User: The target is the head decoration protein from Pseudoalteromonas.

Target sequence: MEQLIHEQLTAGDRPLTQNTGTFETSQTLPKLTPLGRVTATGNLKKWEPAANDGTQFAKFLTVGTVDTATGAKAAPYYDGGHFNTDLINWPAGATDAQKLGAFDGTPIAIGKVLE

Starting antibody Fv, heavy (HC) and light (LC) chains each numbered sequentially: VH: QVQLVQSGAEVKKPGSSVKVSCKASGYSVSSFETHWVRQAPGQGLEWIGYILLPIGFTEYNQNFKDKATITADESTNTAYMELSSLRSEDTAFYFCARENYRLDYWGQGTTVTVSS VL: DIQLTQSPSSLSASVGDRVTMSCKSSQSLLLPDNDKNLLAWYQQKPGKAPKLLIYWGDKLESGVPSRFSGSGSGTDFTLTISSLQPEDIATYYCHQSIFRDTFGGGTKLEIK

The predicted pose of the binder on its target:
Amino acid sequence: MEQLIHEQLTAGDRPLTQNTGTFETSQTLPKLTPLGRVTATGNLKKWEPAANDGTQFAKFLTVGTVDTATGAKAAPYYDGGHFNTDLINWPAGATDAQKLGAFDGTPIAIGKVLE
Amino acid sequence: QVQLVQSGAEVKKPGSSVKVSCKASGYSVSSFETHWVRQAPGQGLEWIGYILLPIGFTEYNQNFKDKATITADESTNTAYMELSSLRSEDTAFYFCARENYRLDYWGQGTTVTVSS
Amino acid sequence: DIQLTQSPSSLSASVGDRVTMSCKSSQSLLLPDNDKNLLAWYQQKPGKAPKLLIYWGDKLESGVPSRFSGSGSGTDFTLTISSLQPEDIATYYCHQSIFRDTFGGGTKLEIK
């Protein structure tokens, strides 16, 4: 029996879903970067676990690269799916426990692709 | 086993267009990004862009935004790249490749020759 | 855009030699918190598609001979062939995928 090897974007069969939102200025984000939403504005920023503006809660992932160095702009983000944790651009210092629970209560789930 | 098979060589006139296909087997094109890379004769590798099929997202090298259009068809497990308004400088080898932070499987390449 | 600069542009060595080549990035390729550098090395023989050798800066791709190794982090990376074989004649490219993929200019390896 030949083993199926999964080194793919998704770690399960949950459909990928996306939306479009405004990313705040002064960000340079690779794909699959965890995002939070600023409570006061609804704008998107990189997930910052130590923040207090709403972005301490991971809710989404970037789809492609996002560059707002010259100003805020609209860009797509994932709001649902089952993603391979090994491909996610986790913030510096994130613990295994923080990664496991980061998206609890959201339509995004985190897992590993079996080998 | 994972394999990418590209369509055959093309000879085209300036101003025409060409559509290169990249058929995947051993995996679904919906589960990986499909990237396209150009190599002009005797030159290095140049990234063109990619598609992620289920959501239809594409991203391009700025130099190719008005030249290349990348699409895919899940029902045939095939990605495509169309080059428009061909010029002699578009003469090159064109490769497709699968990516998950690395380009682990590549097609055999398609030669596109643009000559008057 | 992230620029990758490979050196030397060409290199000549004898079978059995230890060979090294360099890739320098204009920006860090290290993902925060991951110890993952989004830097890969490819071997390309004339008339063939590139073949993946190394990913994440230092991980050997399955099926690639163990004489190949990658090292470095952030902006400075090295590909090493511990004992050069005749079949290693090729051009070697580094590649980054952290921000809109780019390739280095290549190092052409020849055997004396």
């Amino acid at each position: 029996m030949e083993q199926l090897i999964h080194e793919q974007l998704t770690a399960g069969d949950r459909p990928l879903t996306q939306n479009t939102g405004t990313f705040e200025t002064s960000q340079t984000l690779p794909k699959l970067t965890p995002l939070g939403r600023v409570t006061a504005t609804g704008n998107l920023k990189k997930w910052e676990p130590a923040a207090n503006d709403g972005t301490q809660f991971a809710k989404f992932l970037t789809v492609g690269t996002v560059d707002t160095a010259t100003g805020a702009k609209a860009a797509p983000y994932y709001d649902g799916g089952h993603f391979n944790t090994d491909l996610i651009n986790w913030p510096a210092g994130a613990t295994d426990a923080q990664k496991l629970g980061a998206f609890d209560g959201t339509p995004i789930a985190i897992g590993k692709v079996l080998e | 086993q994972v394999q990418l098979v590209q369509s055959g060589a093309e000879v085209k006139k300036p101003g025409s267009s060409v559509k290169v296909s990249c058929k995947a087997s051993g995996y679904s094109v919906s589960s990986f990004e499909t990237h396209w890379v150009r190599q002009a004769p005797g030159q290095g590798l140049e990234w063109i862009g990619y598609i992620l099929l289920p959501i239809g997202f594409t991203e391009y090298n700025q130099n190719f935004k008005d030249k290349a259009t990348i699409t895919a068809d899940e029902s045939t497990n095939t990605a495509y790249m169309e080059l428009s308004s061909l010029r002699s400088e578009d003469t090159a080898f064109y490769f497709c490749a699968r990516e998950n932070y690395r380009l682990d499987y590549w097609g055999q390449g398609t030669t596109v020759t643009v000559s008057s | 855009d992230i620029q990758l600069t490979q050196s030397p542009s060409s290199l000549s060595a004898s079978v059995g030699d230890r060979v090294t080549m360099s890739c320098k990035s204009s920006q860090s390729l290290l993902l925060p918190d991951n110890d993952k550098n989004l830097l890969a090395w490819y071997q390309q023989k004339p008339g063939k598609a590139p073949k993946l050798l190394i990913y994440w800066g230092d991980k050997l791709e399955s099926g690639v001979p163990s004489r190949f190794s990658g090292s470095g982090s952030g902006t400075d990376f090295t590909l090493t062939i511990s004992s050069l074989q005749p079949e290693d004649i090729a051009t070697y490219y580094c590649h980054q995928s952290i921000f809109r993929d780019t390739f280095g200019g290549g190092t052409k390896l020849e055997i004396k």

Every structure and binding effect discussed here is computed, not measured.

The first mutant combines HC E59->R, HC Y101->E and LC P32->K. How does it fare?

Model: Originally, HC E59 hydrogen-bonds to target T65, HC Y101 packs against target L87 and bonds to its backbone, and LC P32 rests on target A92. The calculation strongly disfavors the mutant. No reliable pose emerges, so the cause is unclear, and the start remains the working design.

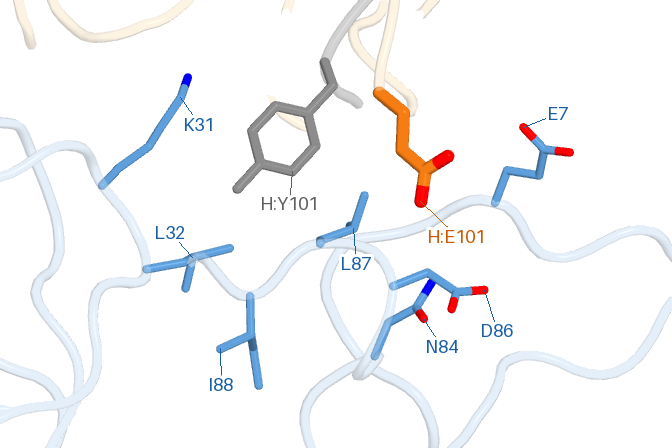
HC Y101->E overlaid on the earlier pose near target K31 and L87, with the old side chain gray, the new orange and target residues blue. The close-ups each come from a single predicted structure, whose polar contacts are dashed; the description keeps to bonds found in a majority of the models.

User: What about HC E59->F alone, replacing that partner of target T65?

Model: It is strongly disfavored too, again without a dependable pose. Both replacements suggest that glutamate's hydrogen bond helps anchor the binder.

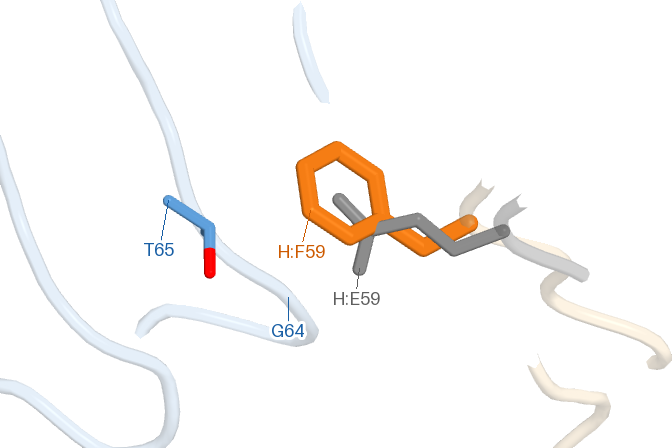
HC E59->F beside target G64 and T65.

User: And LC P32->E with LC I98->Y, where the old residues contact target A92 and P30 respectively?

Model: The pair is favored and enters the working design. LC E32 only grazes target A92, while LC Y98 keeps the contact with target P30. An aromatic ring may suit proline, though neither change is isolated.

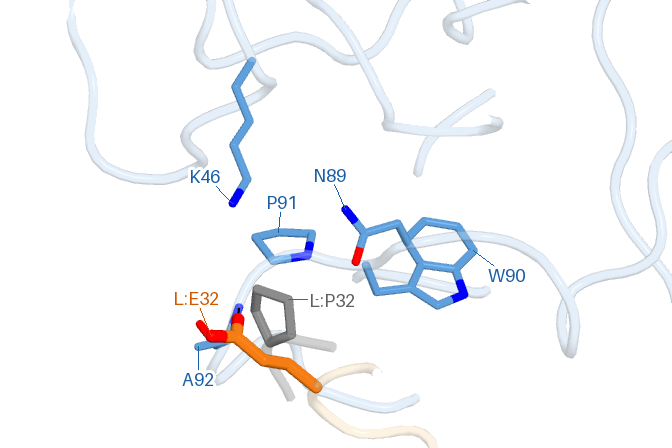
LC P32->E near target P91 and A92.

User: Next come HC F32->V, Y50->V and N100->H. The current residues lie against target Q8, K31 and E7 respectively.

Model: The calculation disfavors this set. None of the replacements holds a steady target contact, so lost packing is the likely cost.

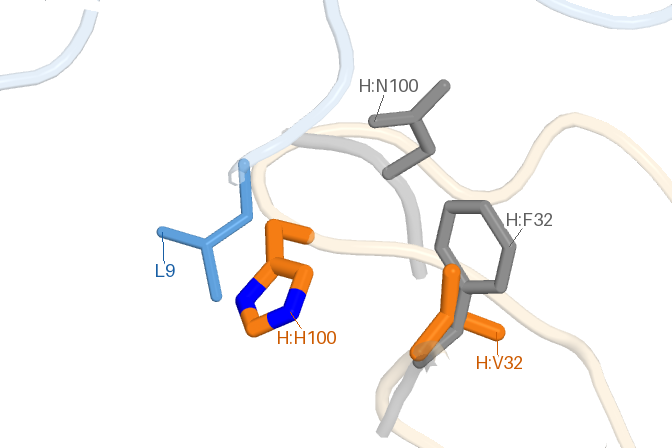
HC N100->H and F32->V near target L9, with the old binder overlaid on the new pose.

User: LC D33 bonds to the backbone of target G93 and A94 and touches target K99. What does LC D33->G do?

Model: It is strongly favored and carried forward. The glycine backbone hydrogen-bonds to the backbone of target W90 and to target K99. Removing the side chain probably lets the loop settle closer.

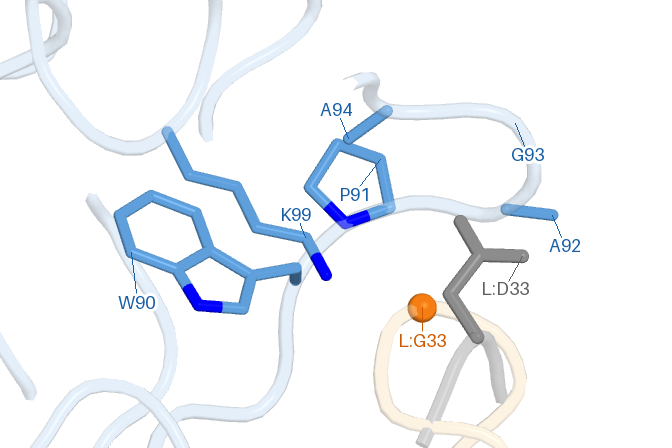
LC D33->G near target W90 and K99.

User: How about HC I55->V with LC N34->L?

Model: HC I55 sits against target L16, Q18, V63 and Y78, while LC N34 bonds to the backbone of target T85, D86 and I88. The mutant is disfavored. The pose shifts, with valine keeping only target Q18 and Y78, and leucine meeting target D86, L87 and I88. Reduced packing or lost hydrogen bonds could be responsible.

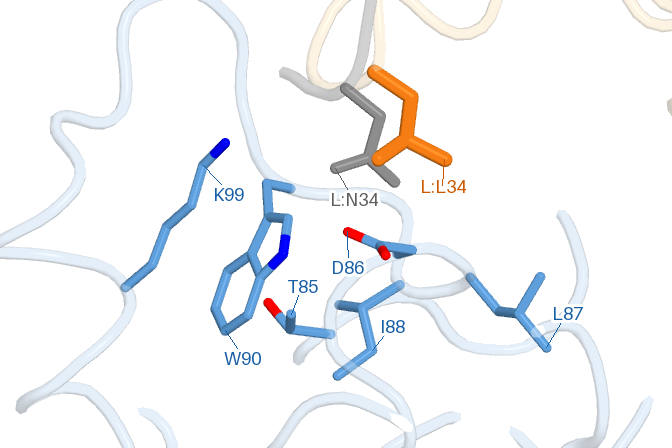
LC N34->L beside target D86, L87 and I88.

User: HC S31 just brushes target L4. What happens with HC S31->K?

Model: The calculation is indifferent, so serine stays. Lysine makes a backbone hydrogen bond with target L9 and also bonds to target T10, gains that leave the tie unexplained.

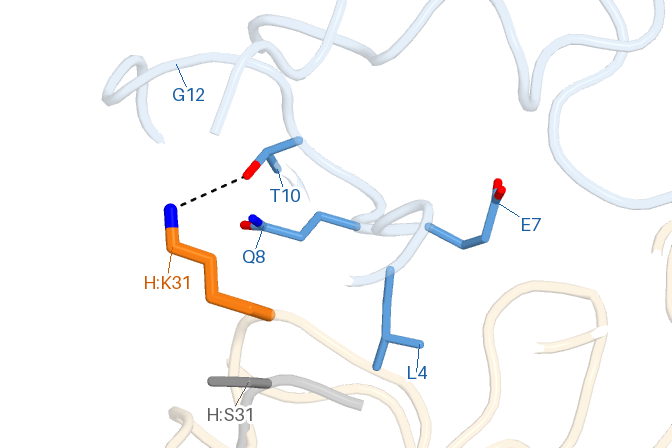
HC S31->K near target Q8 and T10.

User: Consider HC L52->I, HC R102->H and LC L31->M together.

Model: HC L52 grazes target Y78, HC R102 has no steady partner at this stage, and LC L31 contacts target N89. The combination is favored and becomes the working design. In a shifted pose, HC H102 hydrogen-bonds to target E7, while the other replacements contact much the same surface as before. HC N100 and Y101 gain bonds to the target backbone, so a better-seated HC CDR3 loop may be the reason.

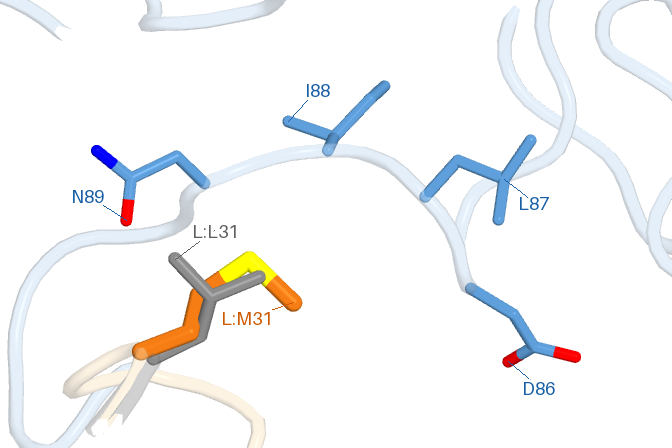
LC L31->M beside target N89.

User: What of HC I55->V by itself, now that isoleucine touches target Q18 and Y78?

Model: It is disfavored by the calculation. Valine keeps target Q18 but loses Y78, suggesting it is too short in this pose.

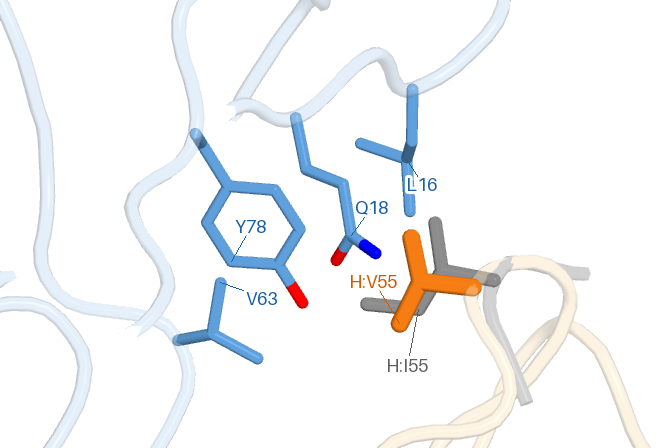
HC I55->V near target Q18 and Y78.

User: And HC S31->R, HC P54->E and LC Y55->H? Serine only skims target Q8 and L9, proline target L16, and tyrosine target E7.

Model: The result is about even, and none is kept. Arginine bonds to target T10 and glutamate to the backbone of target L16, while histidine has no steady contact. HC F32 loses its packing against target E7, perhaps offsetting the gains.

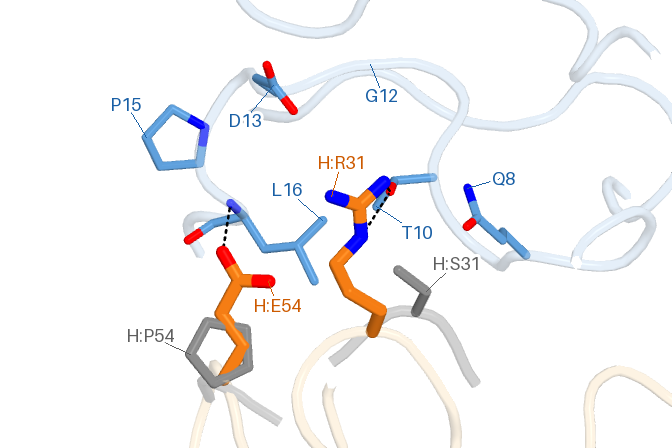
HC S31->R and P54->E near target T10 and L16.

User: What follows from LC N34->L, L38->A and R100->G?

Model: LC N34 bonds to target K99 and the backbone of target D86 and I88, LC L38 has no steady contact, and LC R100 leans on target T65. The calculation favors the mutant, and all three changes join the working design. LC L34 packs against target D86, L87 and W90, alanine stays uninvolved, and glycine hardly reaches target T65. Hydrophobic packing may help, but this leucine also appears in a disfavored mutant, so the credit is uncertain.

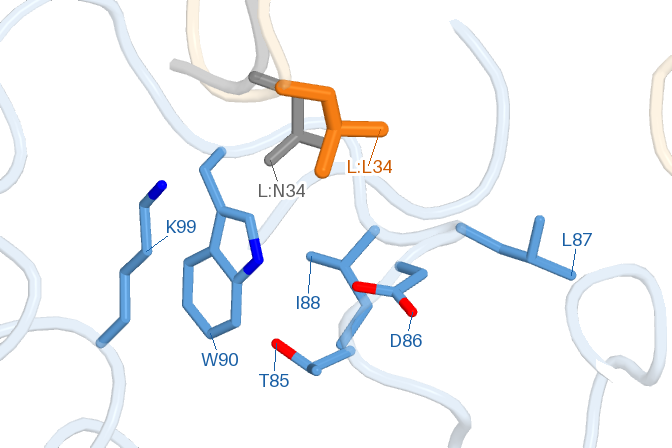
LC N34->L near target L87 and W90.

User: Take HC Y101->D with LC Y98->T. The first tyrosine contacts target K31 and L87, the second target P30.

Model: This pair is strongly disfavored. Aspartate still touches target L87 but loses the bond to its backbone and the contact with target K31, while threonine scarcely reaches target P30. Small polar groups probably cannot cover what the rings do.

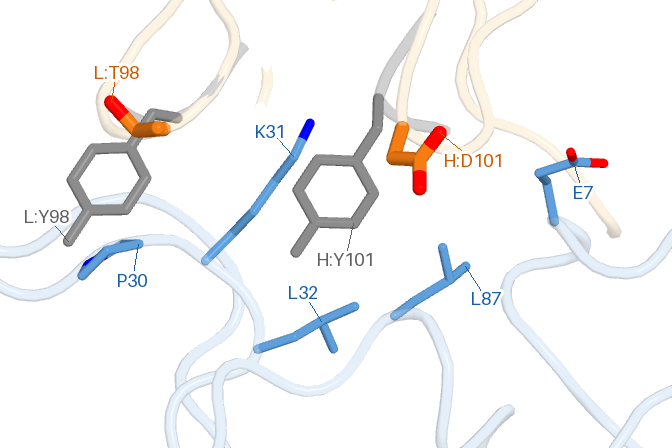
HC Y101->D and LC Y98->T near target P30, K31 and L87.

User: How do HC V29->F, HC I55->V and LC L29->V fare? Only the isoleucine steadily contacts the target, at L16, Q18 and Y78.

Model: They are neither favored nor disfavored, and the working design stands. Valine keeps those neighbors but loses a backbone hydrogen bond to target Q18, and the other replacements make no steady contact. The cost of valine apparently depends on its surroundings.

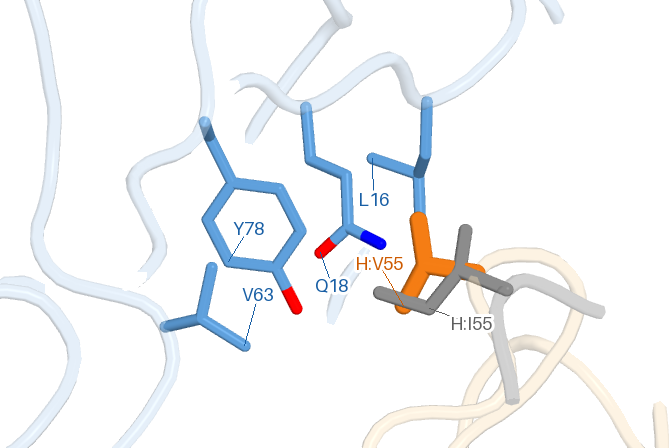
HC I55->V among target L16, Q18 and Y78.

User: What about HC Y105->T with LC G33->L? The tyrosine brushes target M1, and the glycine backbone bonds to target K99.

Model: The calculation disfavors them by a wide margin. Threonine has no steady contact, and leucine meets target W90, P91, A92 and A94 but loses the K99 bond. Neighboring LC E32 and L34 both lose packing, hinting that added bulk displaces the loop, though the HC change may contribute.

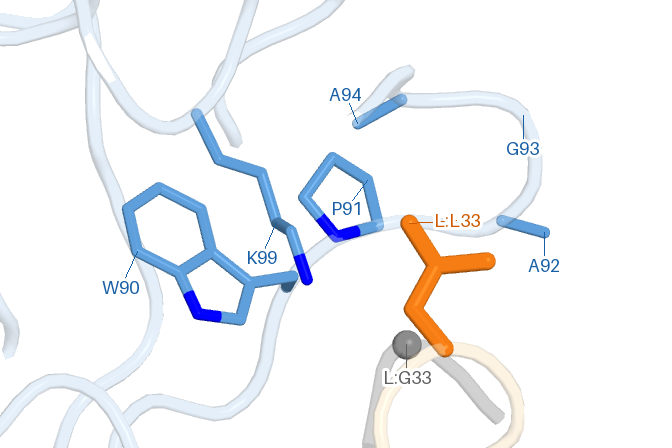
LC G33->L near target W90, A92 and K99.

User: HC S31 now touches target Q8 and bonds to target L9 and T10. What does HC S31->K do here?

Model: It again makes little difference and is not kept. Lysine trades the bond to target T10 for a salt bridge with target D13, while HC E99 loses its bridge to target K31. These effects may cancel.

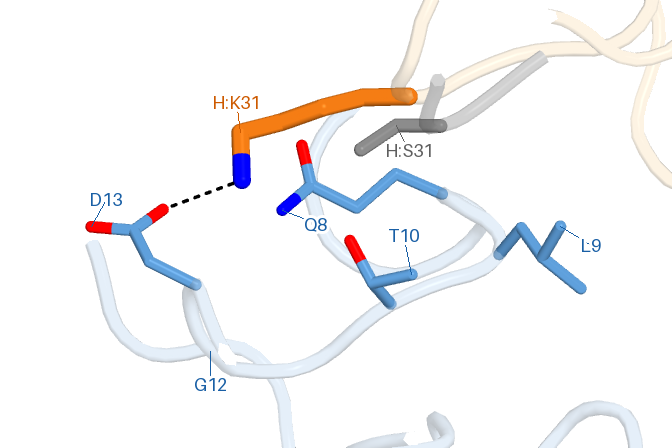
HC S31->K near target T10 and D13.

User: And HC S31->K together with HC E99->G, replacing that salt-bridge partner of target K31?

Model: This mutant is favored and becomes the working design. Lysine keeps serine's contacts, and glycine has no steady ones. HC D104, HC Y105 and LC K36 gain bonds to the backbone of target L4, Q3 and D86 respectively. Since lysine alone is neutral, glycine appears to make the difference, perhaps by letting its loop rearrange.

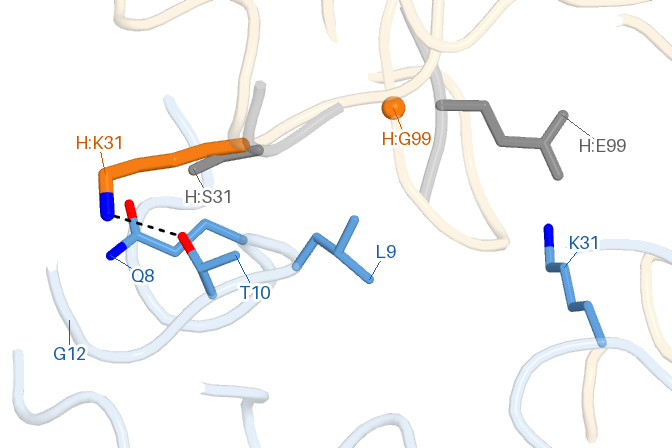
HC S31->K and E99->G with target Q8, T10 and K31.

User: What about HC Y27->E with HC R98->T? The tyrosine grazes target Q3, and the arginine hydrogen-bonds to it.

Model: The calculation shows no clear preference, so neither is adopted. Both replacements lack steady target contact, and HC V2 also leaves target Q3. The contacts do not explain why these losses are tolerated.

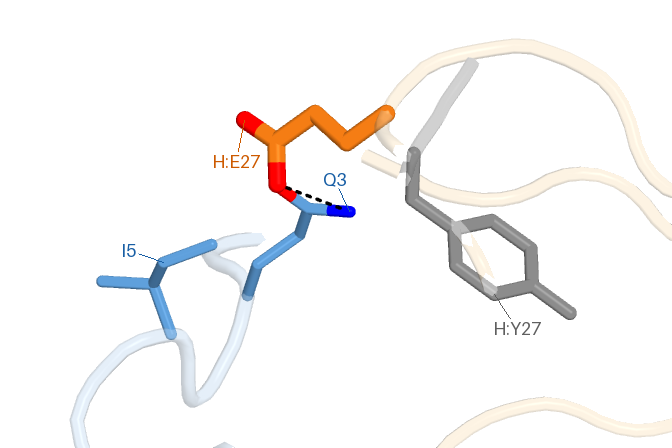
HC Y27->E near target Q3 and I5.

User: Which design comes out best overall?

Model: The one carrying HC S31->K, L52->I, E99->G and R102->H, with LC L31->M, P32->E, D33->G, N34->L, L38->A, I98->Y and R100->G. The calculation strongly favors it over the start and models its interface confidently.

Its sequence: VH: QVQLVQSGAEVKKPGSSVKVSCKASGYSVSKFETHWVRQAPGQGLEWIGYIILPIGFTEYNQNFKDKATITADESTNTAYMELSSLRSEDTAFYFCARGNYHLDYWGQGTTVTVSS VL: DIQLTQSPSSLSASVGDRVTMSCKSSQSLLMEGLDKNALAWYQQKPGKAPKLLIYWGDKLESGVPSRFSGSGSGTDFTLTISSLQPEDIATYYCHQSYFGDTFGGGTKLEIK

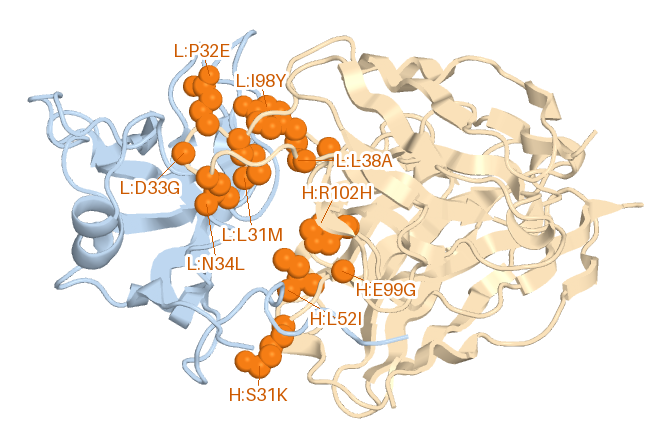
The whole final complex, with the target pale blue, the binder pale orange and side chains that differ from the start as orange spheres.

User: What does this target want from a binder?

Model: Single changes give the clearest guidance. The predictions favor glycine at LC 33, with its backbone against target W90 and K99, hydrogen-bonding glutamate at HC 59 facing target T65, and isoleucine at HC 55 reaching target Q18 and Y78.

Combined changes point less firmly to tyrosines at HC 101 and LC 98, covering target K31, L87 and P30, leucine at LC 34 against target L87 and W90, and histidine at HC 102 bonding to target E7. They also support flexible glycine at HC 99 and keeping HC F32 and N100 along target E7 to L9.

The predictions argue against bulk at LC 33, arginine or phenylalanine at HC 59, shortening HC 55, and replacing those tyrosines with acidic or small residues. Extra polar contacts at HC 31 alone bring no predicted gain in binding.